The target, an FeS cluster biogenesis domain-containing protein from Gammaproteobacteria: MITVSPAAAEQIRKSAEETDAEGMCLRVAARVTPDEALDYGMGFDDPRDDDLRNTSEGIDIVVAPSSADLLHGTHIDYVQLETGEYNFIFQNPNDPAQKPIKE

The starting nanobody, numbered sequentially along its chain: QVQLVESGGGLVQPGGRLRLSCAASGFLSLFPILQWYRQSPGTERELVAAIRIVEFKEDYGDSVKGRFTISRDNAKTTVYLEMNSLKPEDTATYYCSARNGRRQYWGRGTQVTVSS

Backbone model:
Amino acid sequence: MITVSPAAAEQIRKSAEETDAEGMCLRVAARVTPDEALDYGMGFDDPRDDDLRNTSEGIDIVVAPSSADLLHGTHIDYVQLETGEYNFIFQNPNDPAQKPIKE
Amino acid sequence: QVQLVESGGGLVQPGGRLRLSCAASGFLSLFPILQWYRQSPGTERELVAAIRIVEFKEDYGDSVKGRFTISRDNAKTTVYLEMNSLKPEDTATYYCSARNGRRQYWGRGTQVTVSS
């Protein structure tokens, strides 16, 4: 199950309007890179029969079976980075790069 | 507003290498399909390479397979085209493109010239 914050949902809806994708699902995907980090992707797509689906903040989210375990419990937020730009972030307990550094 | 800005073009000898970059700004972070096209004078714009982010799949035009590589950085704000073993036939204006939903966006292009 993937969740989005209200801020992320608002930006996703704005994106859908700008790209003429209203009514499409948000597809979220992940893979393990050669460096053993996770690589993420998002985009608008139509659902497929084998997708895992859930709705969060009015956003219909789909995930292919190959990404499901990697993305389980991921929360997507839309935040201002230190550069001043806004971007989506993936808060994912399964991502090794998101574990705190041991003291 | 979406902006795509290409850089890295130039003049290179046959057999040389170039790396093109495309920076996205003013855009939402949803880039499921990123592409490079090229166009020579008097021809139609042709697809060179595509990266399908959500499928984690790259595709290439037949004339560049094995010589060109499309990639992106982990921050997902820049897409690259690594061009090796360049030939005079690769001379063109190279355009970055992004697709999401039912819309496609274009950069202004960067010139690559391969002179013998």
């Amino acid at each position: 199950m993937i969740t989005v914050s209200p801020a992320a949902a608002e930006q996703i809806r704005k994106s859908a309007e700008e790209t003429d994708a209203e009514g499409m699902c948000l597809r979220v995907a992940a893979r393990v890179t050669p460096d053993e980090a996770l690589d993420y992707g998002m985009g608008f797509d139509d659902p497929r029969d084998d997708d895992l689906r859930n709705t969060s903040e009015g956003i219909d989210i789909v995930v292919a079976p190959s990404s499901a375990d990697l993305l389980h419990g991921t929360h997507i937020d839309y935040v201002q980075l230190e550069t001043g730009e806004y971007n989506f972030i993936f808060q994912n307990p399964n991502d090794p790069a998101q574990k705190p550094i041991k003291e | 507003q979406v902006q795509l800005v290409e850089s890295g073009g130039g003049l290179v000898q046959p057999g040389g290498r170039l790396r093109l970059s495309c920076a996205a700004s003013g855009f939402l972070s949803l880039f499921p399909i990123l592409q490079w096209y090229r166009q020579s004078p008097g021809t139609e714009r042709e697809l060179v390479a595509a990266i399908r982010i959500v499928e984690f799949k790259e595709d290439y035009g037949d004339s560049v397979k094995g010589r060109f590589t499309i990639s992106r950085d982990n921050a997902k704000t820049t897409v690259y085209l690594e061009m090796n073993s360049l030939k005079p036939e690769d001379t063109a204006t190279y355009y970055c493109s992004a697709r999401n939903g039912r819309r496609q966006y274009w950069g202004r292009g960067t010139q690559v010239t391969v002179s013998s």

On the target, the site spans a helix around S15 and T19, a loop from D20 to M24, and strands carrying R27 to R31, D39 to D45, and F88. Every structure and binding outcome here is a computed prediction, with nothing measured. Each candidate is compared with the best design so far.

Is the starting nanobody a worse binder after L28R in CDR1 and V54T in CDR2?

Result: No, it is predicted to bind better, and both mutations are kept. L28 lies against target S15, whereas the longer arginine reaches target Q11 and Y78, hydrogen bonding to the latter. T54, like the valine, rests on target R27 and M42. Neither mutation can take the credit alone.

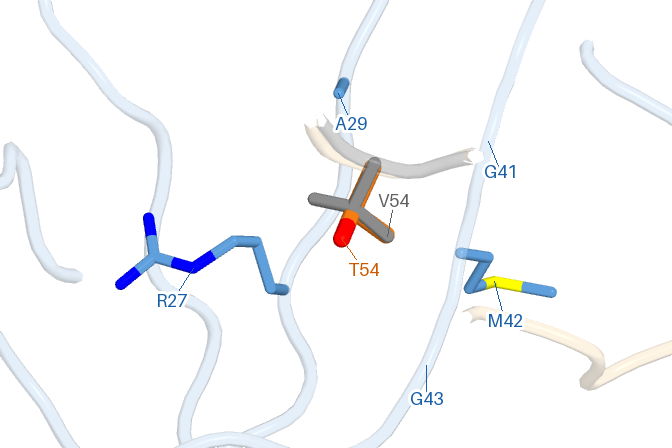
V54T near target R27 and M42, with the old side chain gray, the new one orange and target residues blue. Throughout, dashed lines are the polar contacts of just the one model drawn; the description keeps to bonds found in a majority of the models.

Imagine F56W in CDR2 with Y105N in CDR3. How would affinity compare?

Result: Predicted affinity is lower. F56 covers target A29, A30, R31, D39 and Y40, but the bulkier tryptophan keeps only R31 and D39. N105 loses the tyrosine's hydrogen bond to the backbone of target E18. Either loss could matter.

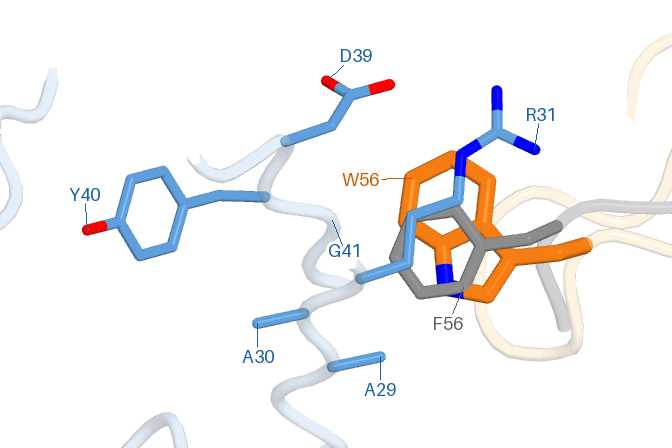
F56W beside target A29, A30, R31, D39 and Y40.

Does L30F in CDR1 leave binding intact?

Result: Yes, and the prediction improves, so F30 stays. Leucine contacts target M42, F44 and F88; phenylalanine adds S15, L26 and G43. The larger ring probably fills this mostly hydrophobic pocket more completely.

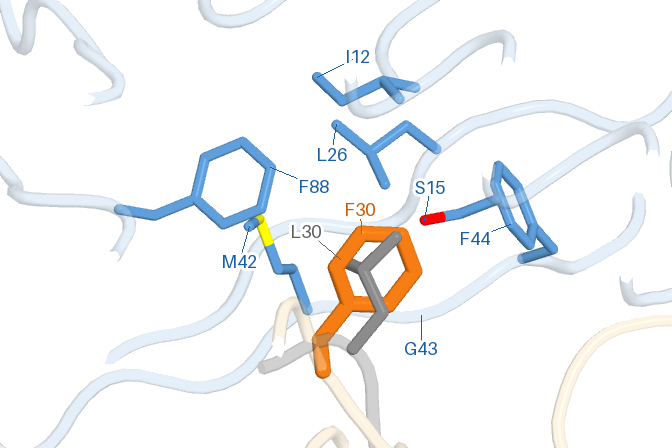
L30F among target S15, L26, M42, F44 and F88.

Is the design a worse binder after R103F in CDR3?

Result: Yes, it is predicted to bind far worse. Arginine lies against target T19 and forms a salt bridge with D20, while phenylalanine keeps only T19. An uncharged ring seems a poor partner for this acidic stretch.

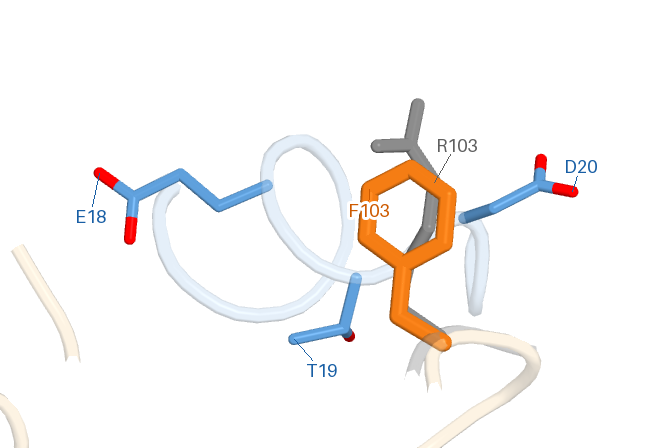
R103F near target E18, T19 and D20.

Suppose we make R28Y together with I53P in CDR2. What happens to affinity?

Result: Computed affinity falls. Both positions only graze the target, before and after, but the salt bridge from framework R72 to target D39 disappears. Proline may distort CDR2, though the paired mutations leave the cause open.

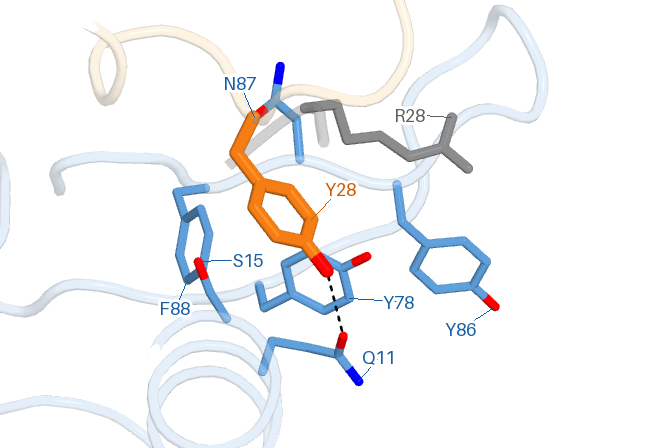
R28Y near target S15, Y78, Y86 and N87.

Does binding survive F56Q with R102Q in CDR3?

Result: No, predicted binding is severely impaired. F56 gives up its ring, and R102 the charged group that suits the target loop, where it hydrogen bonds to the backbone of D20 and E22. Neither glutamine can be placed reliably, so the new contacts are unknown.

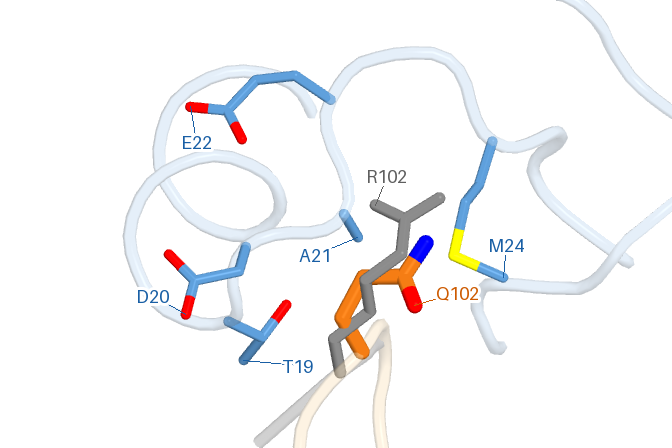
R102Q by the target loop from T19 to M24.

Do F27W in CDR1 and G101L in CDR3 make a worse binder?

Result: No, modelled binding is better, and both carry forward. F27 touches target S15, while W27 finds no lasting partner. Leucine supplies a side chain where glycine has none, settling against target M24, D45 and D46. Binder F30 also gains a backbone hydrogen bond with target F44.

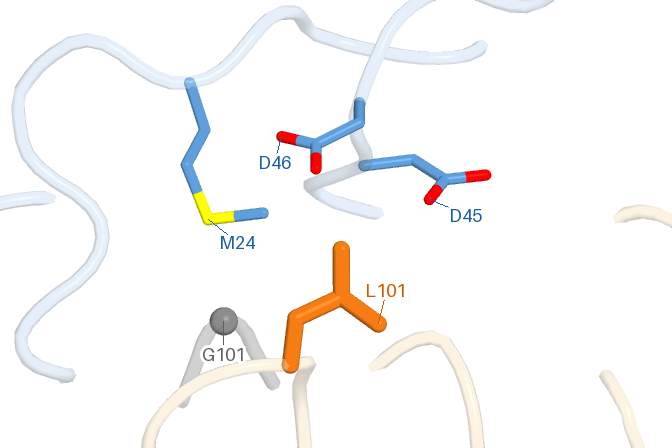
G101L near target M24, D45 and D46, with the old binder laid onto the new pose.

Picture a version differing only by R102L. How would its affinity compare?

Result: It is predicted to be lower. Leucine still touches target M24 but loses A21 and the hydrogen bonds to the D20 and E22 backbone. The loop appears to want a long hydrogen bond donor here.

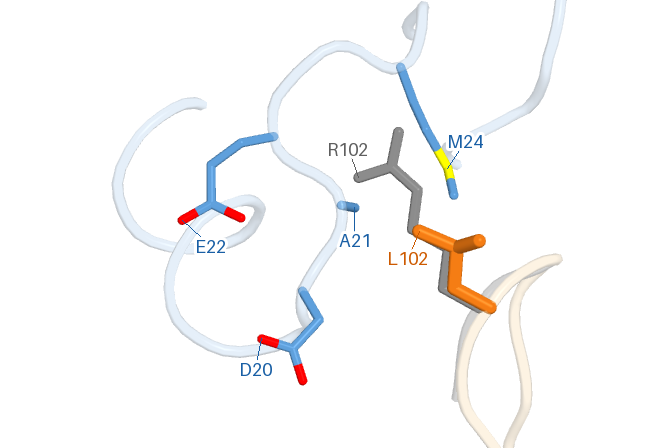
R102L beside target D20, A21, E22 and M24.

Do S29Y in CDR1 and K57R in CDR2 leave binding intact?

Result: Yes, predicted binding is essentially untouched, and neither is adopted. Serine only brushes the target helix, whereas tyrosine lies along S15, E18 and T19 and hydrogen bonds to E18. Position 57 has no lasting contact either way. Added contacts need not bring a gain.

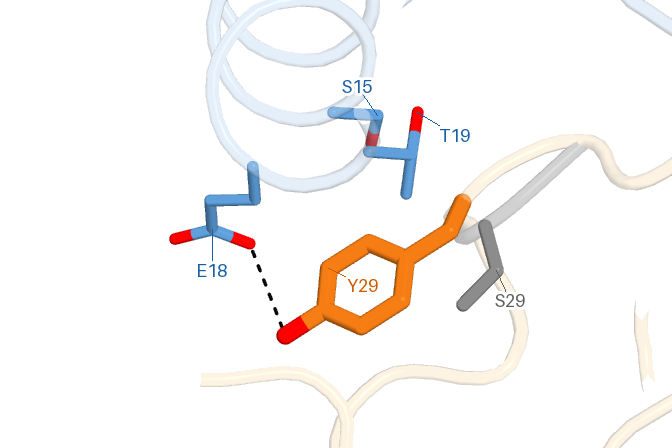
S29Y beside target S15, E18 and T19.

Is binding worse after E55Y in CDR2 and R102Y?

Result: Yes, the prediction is worse. Y55 removes a negative charge near target D45, but trades a salt bridge with target R48 for a hydrogen bond. Y102 keeps target M24 and bonds to D46, yet loses the loop backbone bonds, as leucine does. Both mutations may contribute.

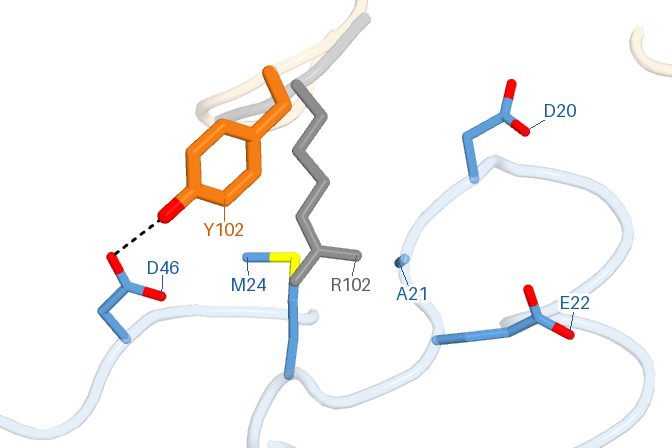
R102Y near target D20, E22, M24 and D46.

Imagine F31I in CDR1 with the reversion L101G. Where would affinity go?

Result: Expected affinity goes down. I31 loses the phenylalanine's contact with target T19, and G101 gives up the leucine's fit against target M24, D45 and D46. The backbone bond between binder F30 and target F44 also goes. This fits a role for L101 without isolating it.

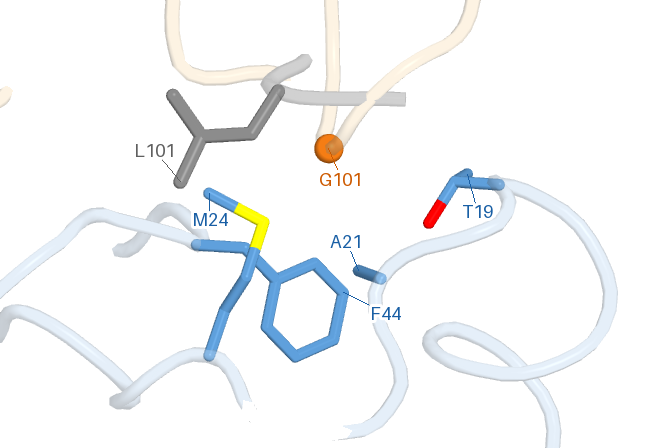
L101G near target T19, A21, M24 and F44, with the old binder laid onto the new pose.

Does F30W leave binding intact?

Result: No, predicted binding is far worse. Tryptophan keeps nearly all the pocket contacts, losing only target G43, while binder L101 slips from target D45. That hardly explains so large a drop; the double ring may simply be too big.

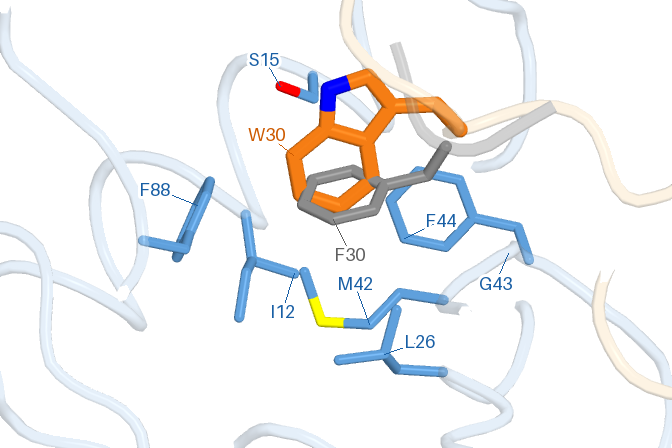
F30W among target I12, L26, M42, F44 and F88.

Is the design a worse binder after R28G?

Result: No, it is predicted to bind about the same, and R28 remains. By now this residue holds target S15 through a backbone hydrogen bond, and glycine only skims S15. The arginine side chain seems dispensable in this design.

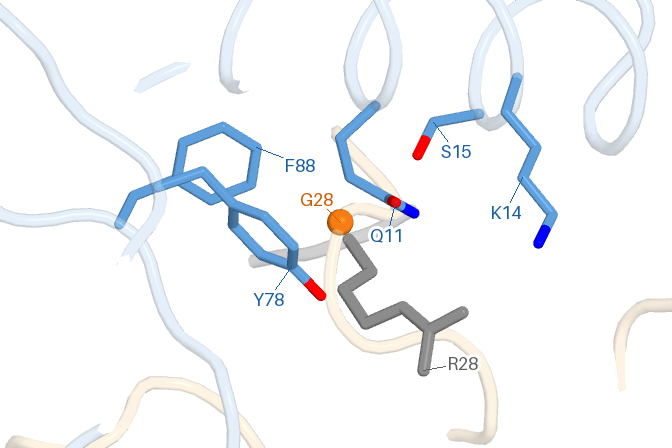
R28G near target Q11, S15 and Y78.

Consider W27S with T54Y. How would affinity compare?

Result: Computed affinity is lower. S27 gains hydrogen bonds to target Q11 and E18. Y54 bonds to the backbone of target G43 and F44 but leaves A29 and M42, which threonine touches. Binder F30 loses target L26, and framework K76 its salt bridge with target D39. The larger tyrosine may shift the fit, though it is not tested alone.

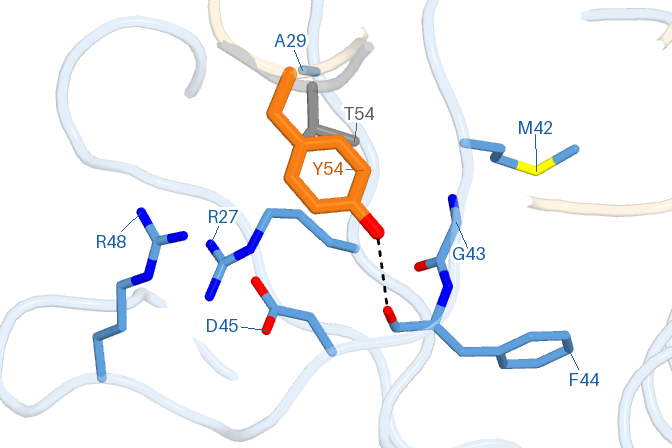
T54Y near target R27, A29, M42, G43 and F44.

Does the reversion W27F preserve binding?

Result: Yes, the prediction is essentially unchanged, and W27 stays. Phenylalanine touches target E18, where tryptophan has no lasting contact. Since this candidate retains L101, the earlier gain from F27W with G101L most likely belongs to the leucine.

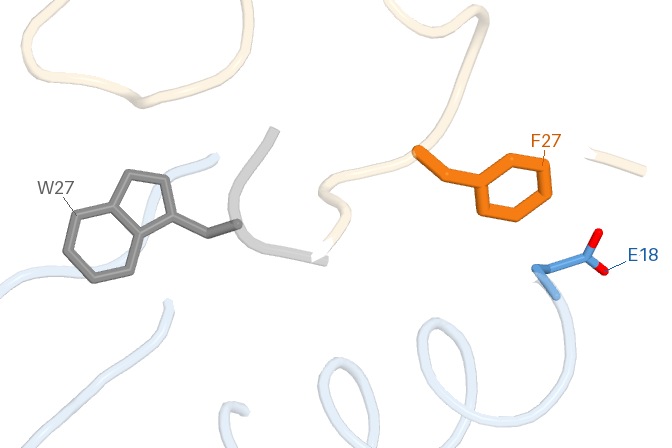
W27F near target E18, with the old binder laid onto the new pose.

Do F30L and N100A in CDR3 make a worse binder?

Result: Yes, modelled binding is worse. Leucine loses target L26 and G43, consistent with the pocket's earlier preference for phenylalanine. Alanine cannot make the asparagine's hydrogen bond to the backbone of target T19. Their separate costs are unknown.

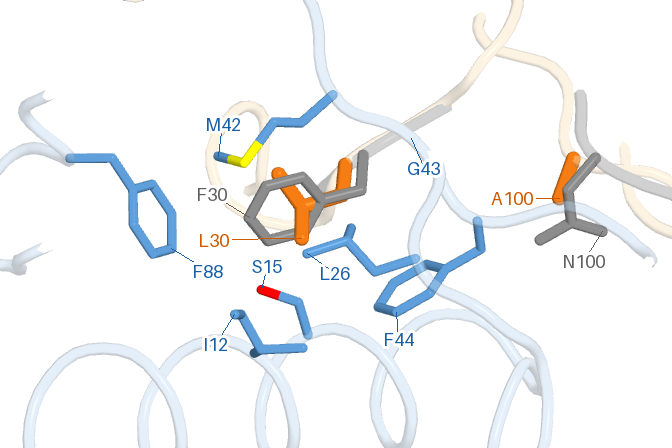
F30L, made with N100A, among target L26, M42, G43, F44 and F88.

The best design overall carries F27W, L28R, L30F, V54T and G101L, and is predicted to bind far better than the start: QVQLVESGGGLVQPGGRLRLSCAASGWRSFFPILQWYRQSPGTERELVAAIRITEFKEDYGDSVKGRFTISRDNAKTTVYLEMNSLKPEDTATYYCSARNLRRQYWGRGTQVTVSS

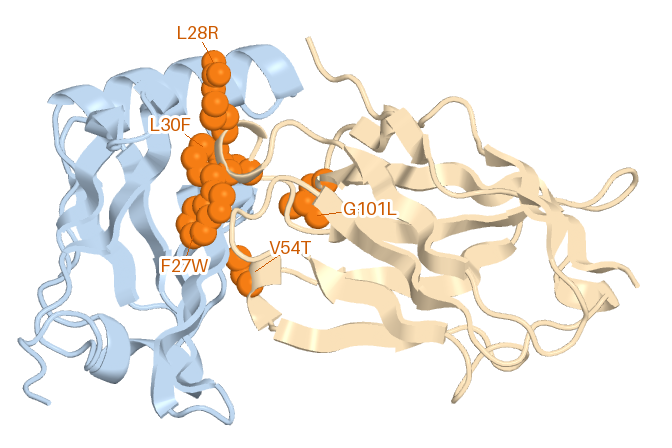
The final complex, target pale blue and binder pale orange, with side chains that differ from the start as orange spheres.

So what does this target want? The predictions favor phenylalanine at binder position 30, in the pocket lined by target I12, L26, M42, F44 and F88, with leucine apparently too small and tryptophan too large. In CDR3 they favor leucine at 101 against target M24, D45 and D46, and arginines at 102 and 103 facing the acidic loop around target D20.

With less certainty, since the evidence comes from paired mutations, they favor a compact T54, E55 opposite target R48, F56 across the target strands, and F31 and N100 at target T19. Binder positions 27, 28, 29 and 57 look more tolerant. The predictions argue against overfilling the pocket, replacing either CDR3 arginine with an uncharged residue, and assuming that more contacts mean tighter binding.